The target was a cupin from Bradyrhizobium.

Target sequence: MPPGPGPALHRHPYAETFIVLEGRVRFTIEGRDVEAGAGSVVVAPAHAAHTFSNPGPGRLLQVDIHASDRFVTEWLVPEAERPQGQVAAPRETKA

Starting minibinder sequence: SFSKEDIIELIKRIIKEAIDSSDVDKEDVAEVIAKRLEAFAAASDDYKVKFEEEEEDDTLPLRVKIIDKDDPPKVQNFWIQVR

All structures and effects described here were predicted by computation, and none was measured by experiment.

The first design carried V29N/E54M. In the starting binder, Val29 of the second helix rested against the target's Leu21, while Glu54 of the first strand had no lasting contact. Predicted binding after these replacements was greatly reduced. The variant could not be placed reliably on the target, and the starting sequence remained the working design. A polar amide is a poor partner for leucine, which made Asn29 the likelier cause, although it was not tested alone.

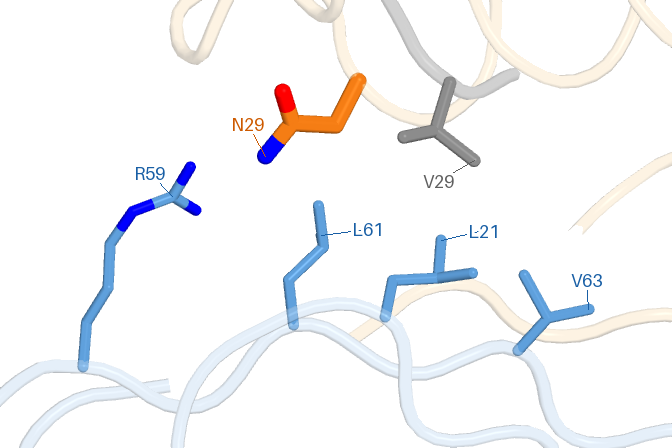
V29N is shown with the target's Leu21, Arg59, Leu61 and Val63, the old side chain in gray, the new one in orange and target residues in blue. Throughout, dashed lines are the polar contacts of just the one model drawn; only those that persist from model to model count as bonds in the text.

In L60H/N77E, the binder's Leu60 had only grazed the target's Gln86. Asn77, in the third strand, had paired its backbone with the target's Ser68 and lain against Asp69, to which it was hydrogen bonded. The variant was predicted to be a weaker binder than the working design and was set aside. Its position on the target was uncertain. Repulsion between the new glutamate and Asp69 may have contributed.

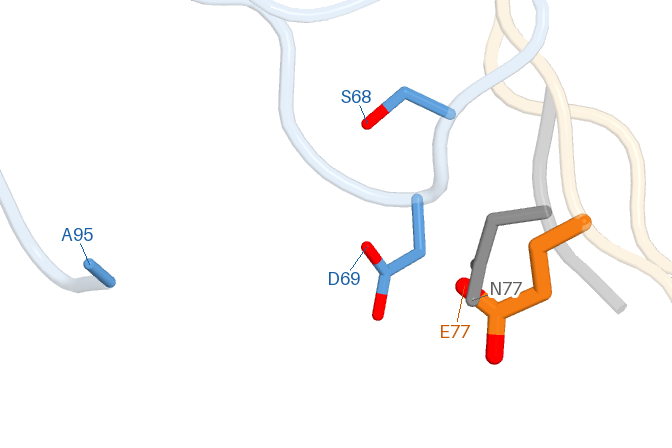
N77E is shown beside the target's Ser68, Asp69 and Ala95.

I19V/E38K/R63E replaced the binder's Ile19, a loop residue in contact with the target's Leu21, along with Glu38 and Arg63, neither of which regularly met the target. With these in place, the binder was expected to bind much worse, and they were dropped. No dependable binding mode emerged. The shorter valine may have covered Leu21 less well, but the two charge reversals could also have disturbed the binder.

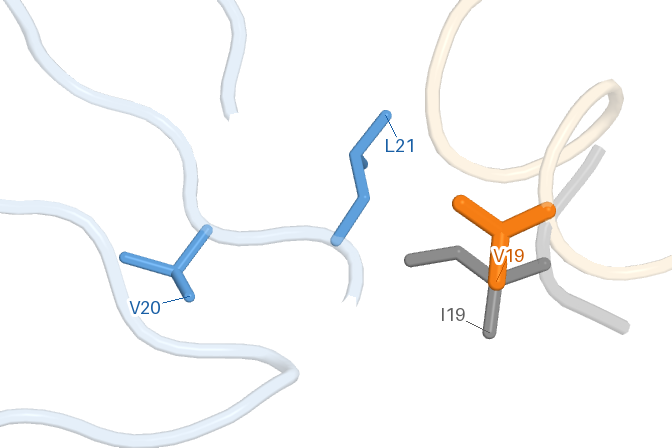
The binder's I19V is shown near the target's Val20 and Leu21.

Next came K4R/E52F. Lys4, in the binder's first helix, had leaned on the target's Ala67, and Glu52, in its first strand, had no consistent partner. Introducing the pair gave tighter predicted binding, and the variant became the working design. Arg4 still met Ala67, and the new Phe52 stayed clear of the target. Elsewhere, the binder's Ile8 reached the target's Thr17, while its Val24 left the target's Leu61. These small shifts did not readily explain the gain.

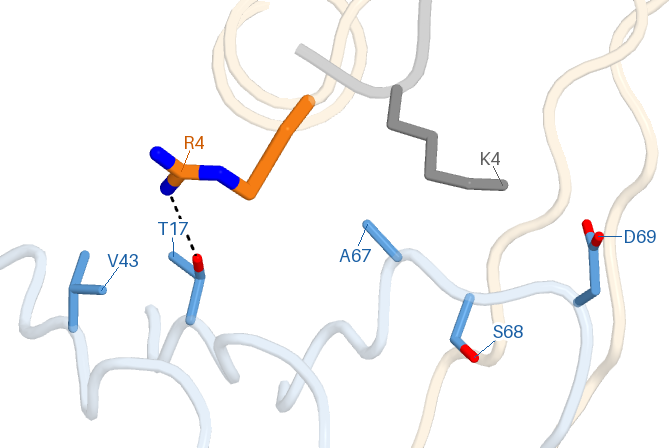
K4R is shown with the target's Thr17, Val43, Ala67, Ser68 and Asp69.

E38R/P61T changed Glu38, in the second helix and without a regular contact, and Pro61, in the second strand against the target's Phe71. Here the replacements raised computed binding, and both were carried forward. Arg38 just reached the target's Thr93 and Lys94, while Thr61 only brushed Phe71. The third strand adjusted too: Asn77 and Trp79 lost hydrogen bonds to the target's Ser68, Asn77 bonded to Asp69 through backbone instead of as before, and Trp79 gained contact with Asp69. Arginine's reach or threonine's suitability for a strand may have helped, but their effects could not be separated.

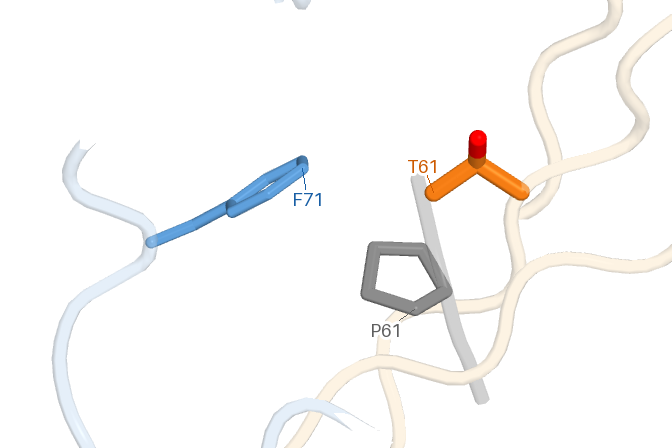
P61T is shown beside the target's Phe71.

V75L/F78W enlarged two residues of the third strand. Val75 had lightly touched the target's Asp69, and Phe78 had skimmed His66, Ala67 and Ser68. Predicted affinity fell sharply relative to the working design, which was retained. Leu75 made faint contacts with the target's Asp69 and Ala95, and Trp78 settled against Ala67. The contacts gave no clear reason for the loss, though the added bulk may have strained the strand.

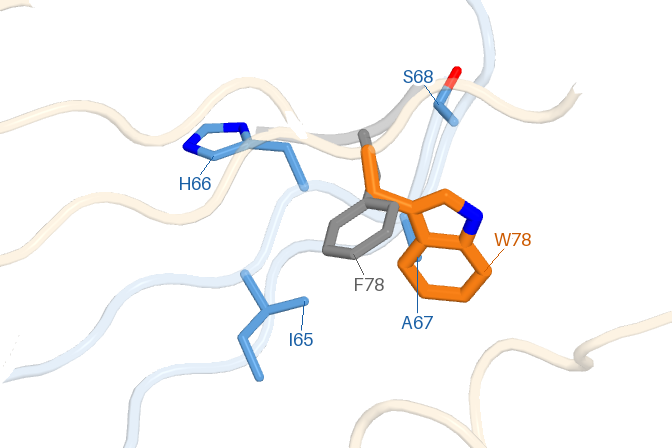
F78W is shown with the target's Ile65, His66, Ala67 and Ser68.

N77A/R83H altered the same strand. Asn77 had lain against the target's Asp69, with a backbone hydrogen bond. Arg83 had contacted the target's Met1 and Phe52, paired its backbone with Gln62 and formed a salt bridge with Asp64. Modelled binding after the change was far weaker, so it was not kept. Ala77 retained contact and a backbone bond with Asp69, but the binder's Trp79 lost touch with the target's Asp69 and Arg70. His83 preserved most of arginine's contacts, yet offered Asp64 only a hydrogen bond. Since histidine is largely uncharged at neutral pH, the missing salt bridge was a plausible cause.

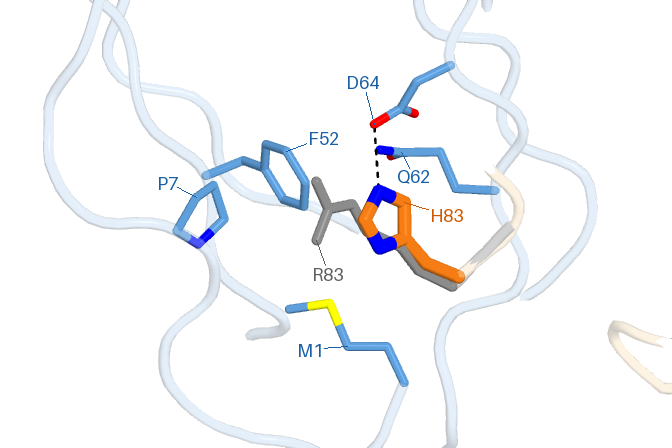
R83H is shown among the target's Met1, Pro7, Phe52, Gln62 and Asp64.

D58E/Q76M/V82Y replaced three binder residues with only marginal contacts: Asp58 with the target's Pro2, Gln76 with Asp69, and Val82 with Leu61, Gln62 and Val63. Built from the working design, this variant was predicted to be much the weaker binder and was discarded. Glu58 lost its contact, Met76 stayed near Asp69, and Tyr82 reached the target's Leu21. Although Asn77 regained its pairing with the target's Ser68, the binder's Ile8, Val24 and Val29 lost their links to Thr17, Arg59 and Leu61, respectively. The large tyrosine may have crowded the helices away from the target.

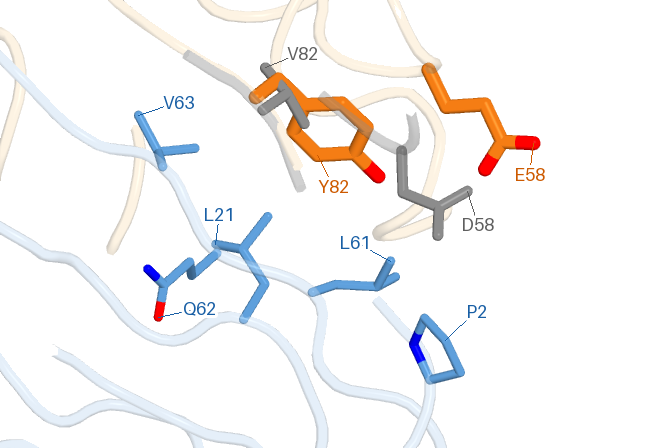
V82Y and D58E are shown with the target's Pro2, Leu21, Leu61, Gln62 and Val63.

In I15P/Q76N, the first helix gave up Ile15, which had nestled among the target's Ile19, Leu21 and Val63, and the third strand gave up Gln76, at the fringe of Asp69. The binder was then expected to bind worse, and the working design stood. Neither new residue held a contact. The binder's Ile7 now met the target's Ile65, and Ile8 and Ile11 met its Ile19, while Val29 lost Leu61 and Asn77 lost its bond to Asp69. Proline cannot donate a backbone hydrogen bond, so it probably distorted the helix as well as removing a hydrophobic anchor.

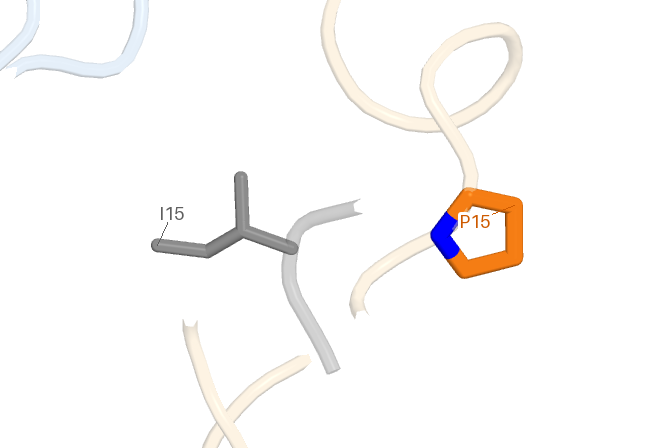
I15P is shown with the old binder laid onto the new pose, with no target residue near enough to be drawn.

V29N/R83V revisited two binder positions. Val29 now lay against the target's Leu21 and Leu61, and Arg83 still held Met1, Phe52, Gln62 and Asp64. Introducing the pair gave far looser predicted binding, and it was rejected. No trustworthy complex was obtained. Asparagine would put a polar group against two leucines, and valine could form no salt bridge, so either might have been responsible.

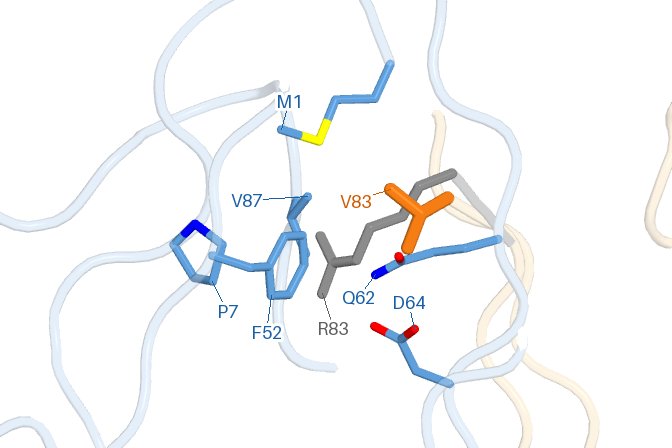
R83V is shown with the target's Met1, Pro7, Phe52, Gln62, Asp64 and Val87.

S22K/S44K/F51I involved Ser22, a loop residue grazing the target's Glu22, Ser44, in the second helix without a regular contact, and Phe51, whose backbone paired with the target's Thr93. Here computed binding rose, and the variant became the working design. Neither lysine engaged the target consistently. Ile51 kept the pairing and added another hydrogen bond to Thr93, and the binder's Ile8 gained contact with the target's Ile65. Isoleucine favors strands and may have steadied this one, though the lysines could have acted indirectly.

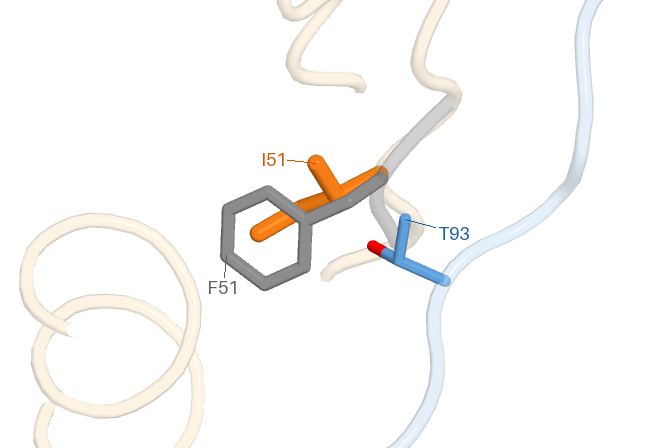
F51I is shown beside the target's Thr93.

R4N/E54D shortened Arg4, which rested on the target's Ala67, and Glu54, which by now lay against its Pro90. Predicted affinity stayed about level, and the working design was unchanged. Asn4 kept the contact with Ala67 and hydrogen bonded to its backbone, whereas the binder's Ile7 lost Ala67 and Asp54 lost Pro90. These changes either balanced or mattered little.

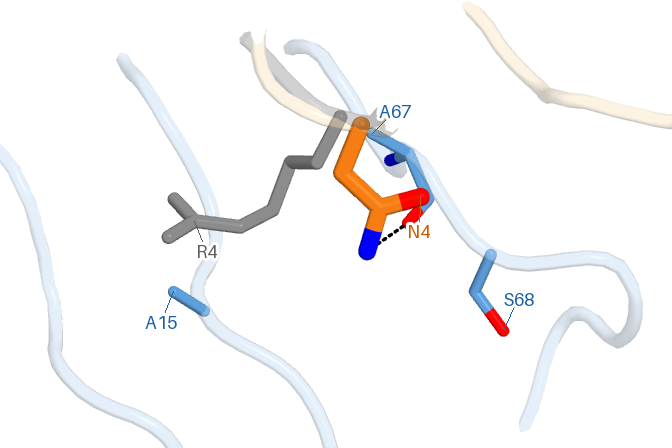
R4N is shown with the target's Ala15, Ala67 and Ser68.

In E54Q/Q76N/I80D, the binder's Glu54 had met the target's Pro90, Gln76 had brushed Asp69, and Ile80 had lightly touched Val63 and Asp64. Modelled binding after these replacements dropped steeply, and none was adopted. The variant found no convincing position on the target. Asp80 was the chief suspect, since it put a negative charge, and a poor strand former, near both a hydrophobic valine and another aspartate.

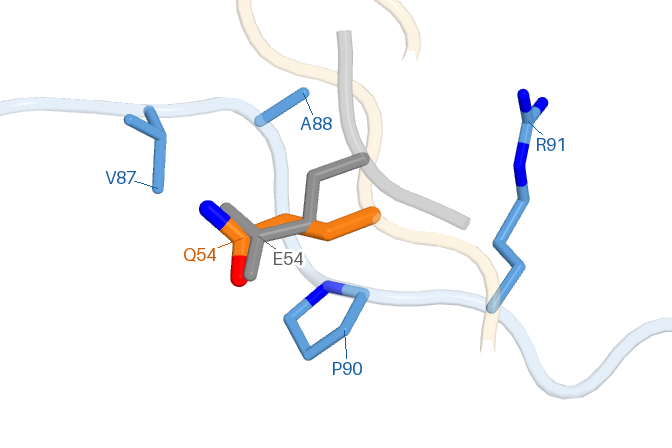
E54Q is shown with the target's Val87, Ala88, Pro90 and Arg91, the variant laid onto the earlier design's pose.

R4M/E53L replaced Arg4, against the target's Ala67, and Glu53, which paired its backbone with the target's Arg91 and lay on Thr93. The variant was predicted to be neither appreciably stronger nor weaker and was not taken up. Met4 kept the contact with Ala67, and Leu53 kept the pairing while shifting onto Arg91. Neither original charge appeared essential.

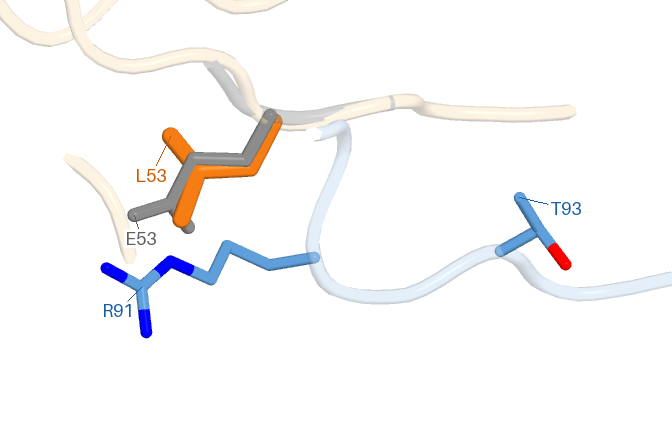
E53L is shown beside the target's Arg91 and Thr93.

E56H/T61N changed the binder's Glu56, in contact with the target's Val87, and Thr61, at the edge of Phe71. With both in place, the binder was expected to bind about the same, so the working design remained. His56 met the target's Gly85 and hydrogen bonded to the backbone of Gln84, Asn61 lost contact, and the binder's Lys12 reached the target's Ile19. These peripheral contacts seemed interchangeable.

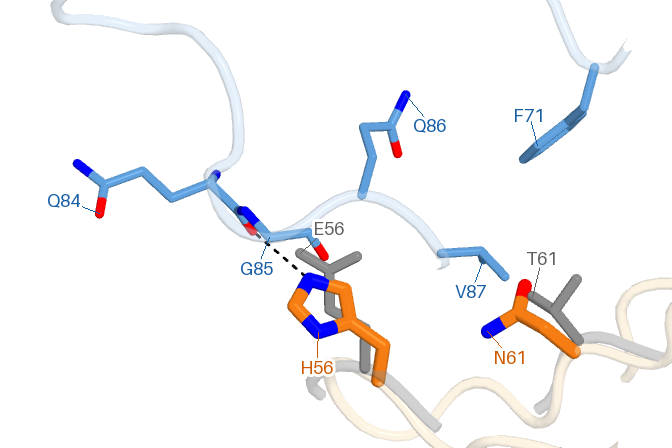
E56H and T61N are shown with the target's Phe71, Gln84, Gly85, Gln86 and Val87.

R4G/I51V trimmed Arg4, on the target's Ala67, and Ile51, hydrogen bonded to its Thr93. Introducing the pair left predicted binding roughly steady, and it was not carried forward. Gly4 only grazed Ala67, and Val51 lost the hydrogen bonds, merely brushing the target's Glu92 and Thr93. Apparently neither those bonds nor a side chain at position 4 was indispensable.

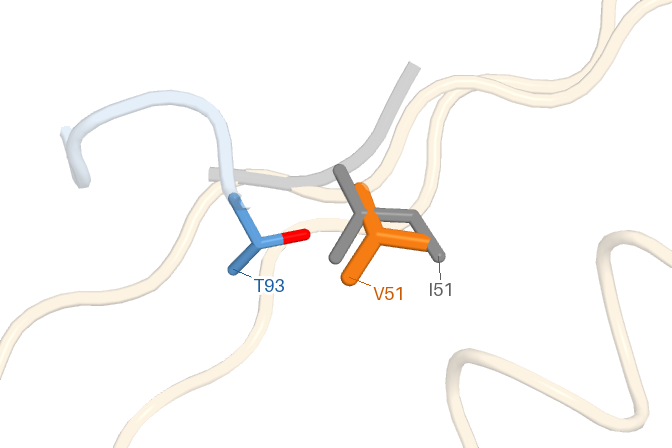
I51V is shown beside the target's Thr93.

The best design overall carried K4R/S22K/E38R/S44K/F51I/E52F/P61T. It was predicted to bind far better than the starting sequence, with a confidently modelled interface.

Final sequence: SFSREDIIELIKRIIKEAIDSKDVDKEDVAEVIAKRLRAFAAAKDDYKVKIFEEEEDDTLTLRVKIIDKDDPPKVQNFWIQVR

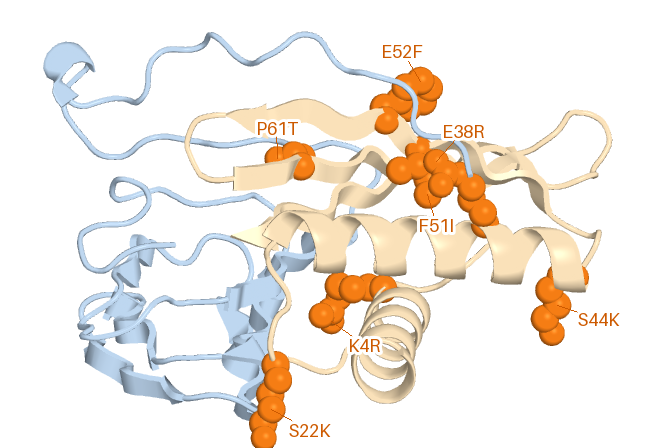
The whole final complex is shown with the target in pale blue, the binder in pale orange and the side chains that differ from the start as orange spheres.

The predictions favored a binder that combined hydrophobic cover with strand pairing. Its helical residues Ile8, Ile11, Ile15, Val29 and Ile33 covered the target's Thr17, Ile19, Leu21, Leu61, Val63 and Ile65, a surface suited to aliphatic side chains. Its Trp79, Gln81 and Arg83 paired by backbone with the target's His66, Asp64 and Gln62. The preferred design kept a large aromatic at binder position 79, against the target's His66, Arg70 and Phe71, asparagine at 77 beside Asp69, and arginine at 83 for the salt bridge to Asp64. The binder's first strand and Arg38 held the target's tail between Val87 and Thr93, where several side chains were acceptable at binder positions 51, 53 and 56. Position 4 was similarly permissive.

Because replacements always came in groups, the features to avoid were inferred rather than isolated. The predictions disfavored designs with proline at binder position 15, asparagine at 29, acidic residues at 77 or 80, extra bulk at 75, 78 or 82, or no arginine at 83.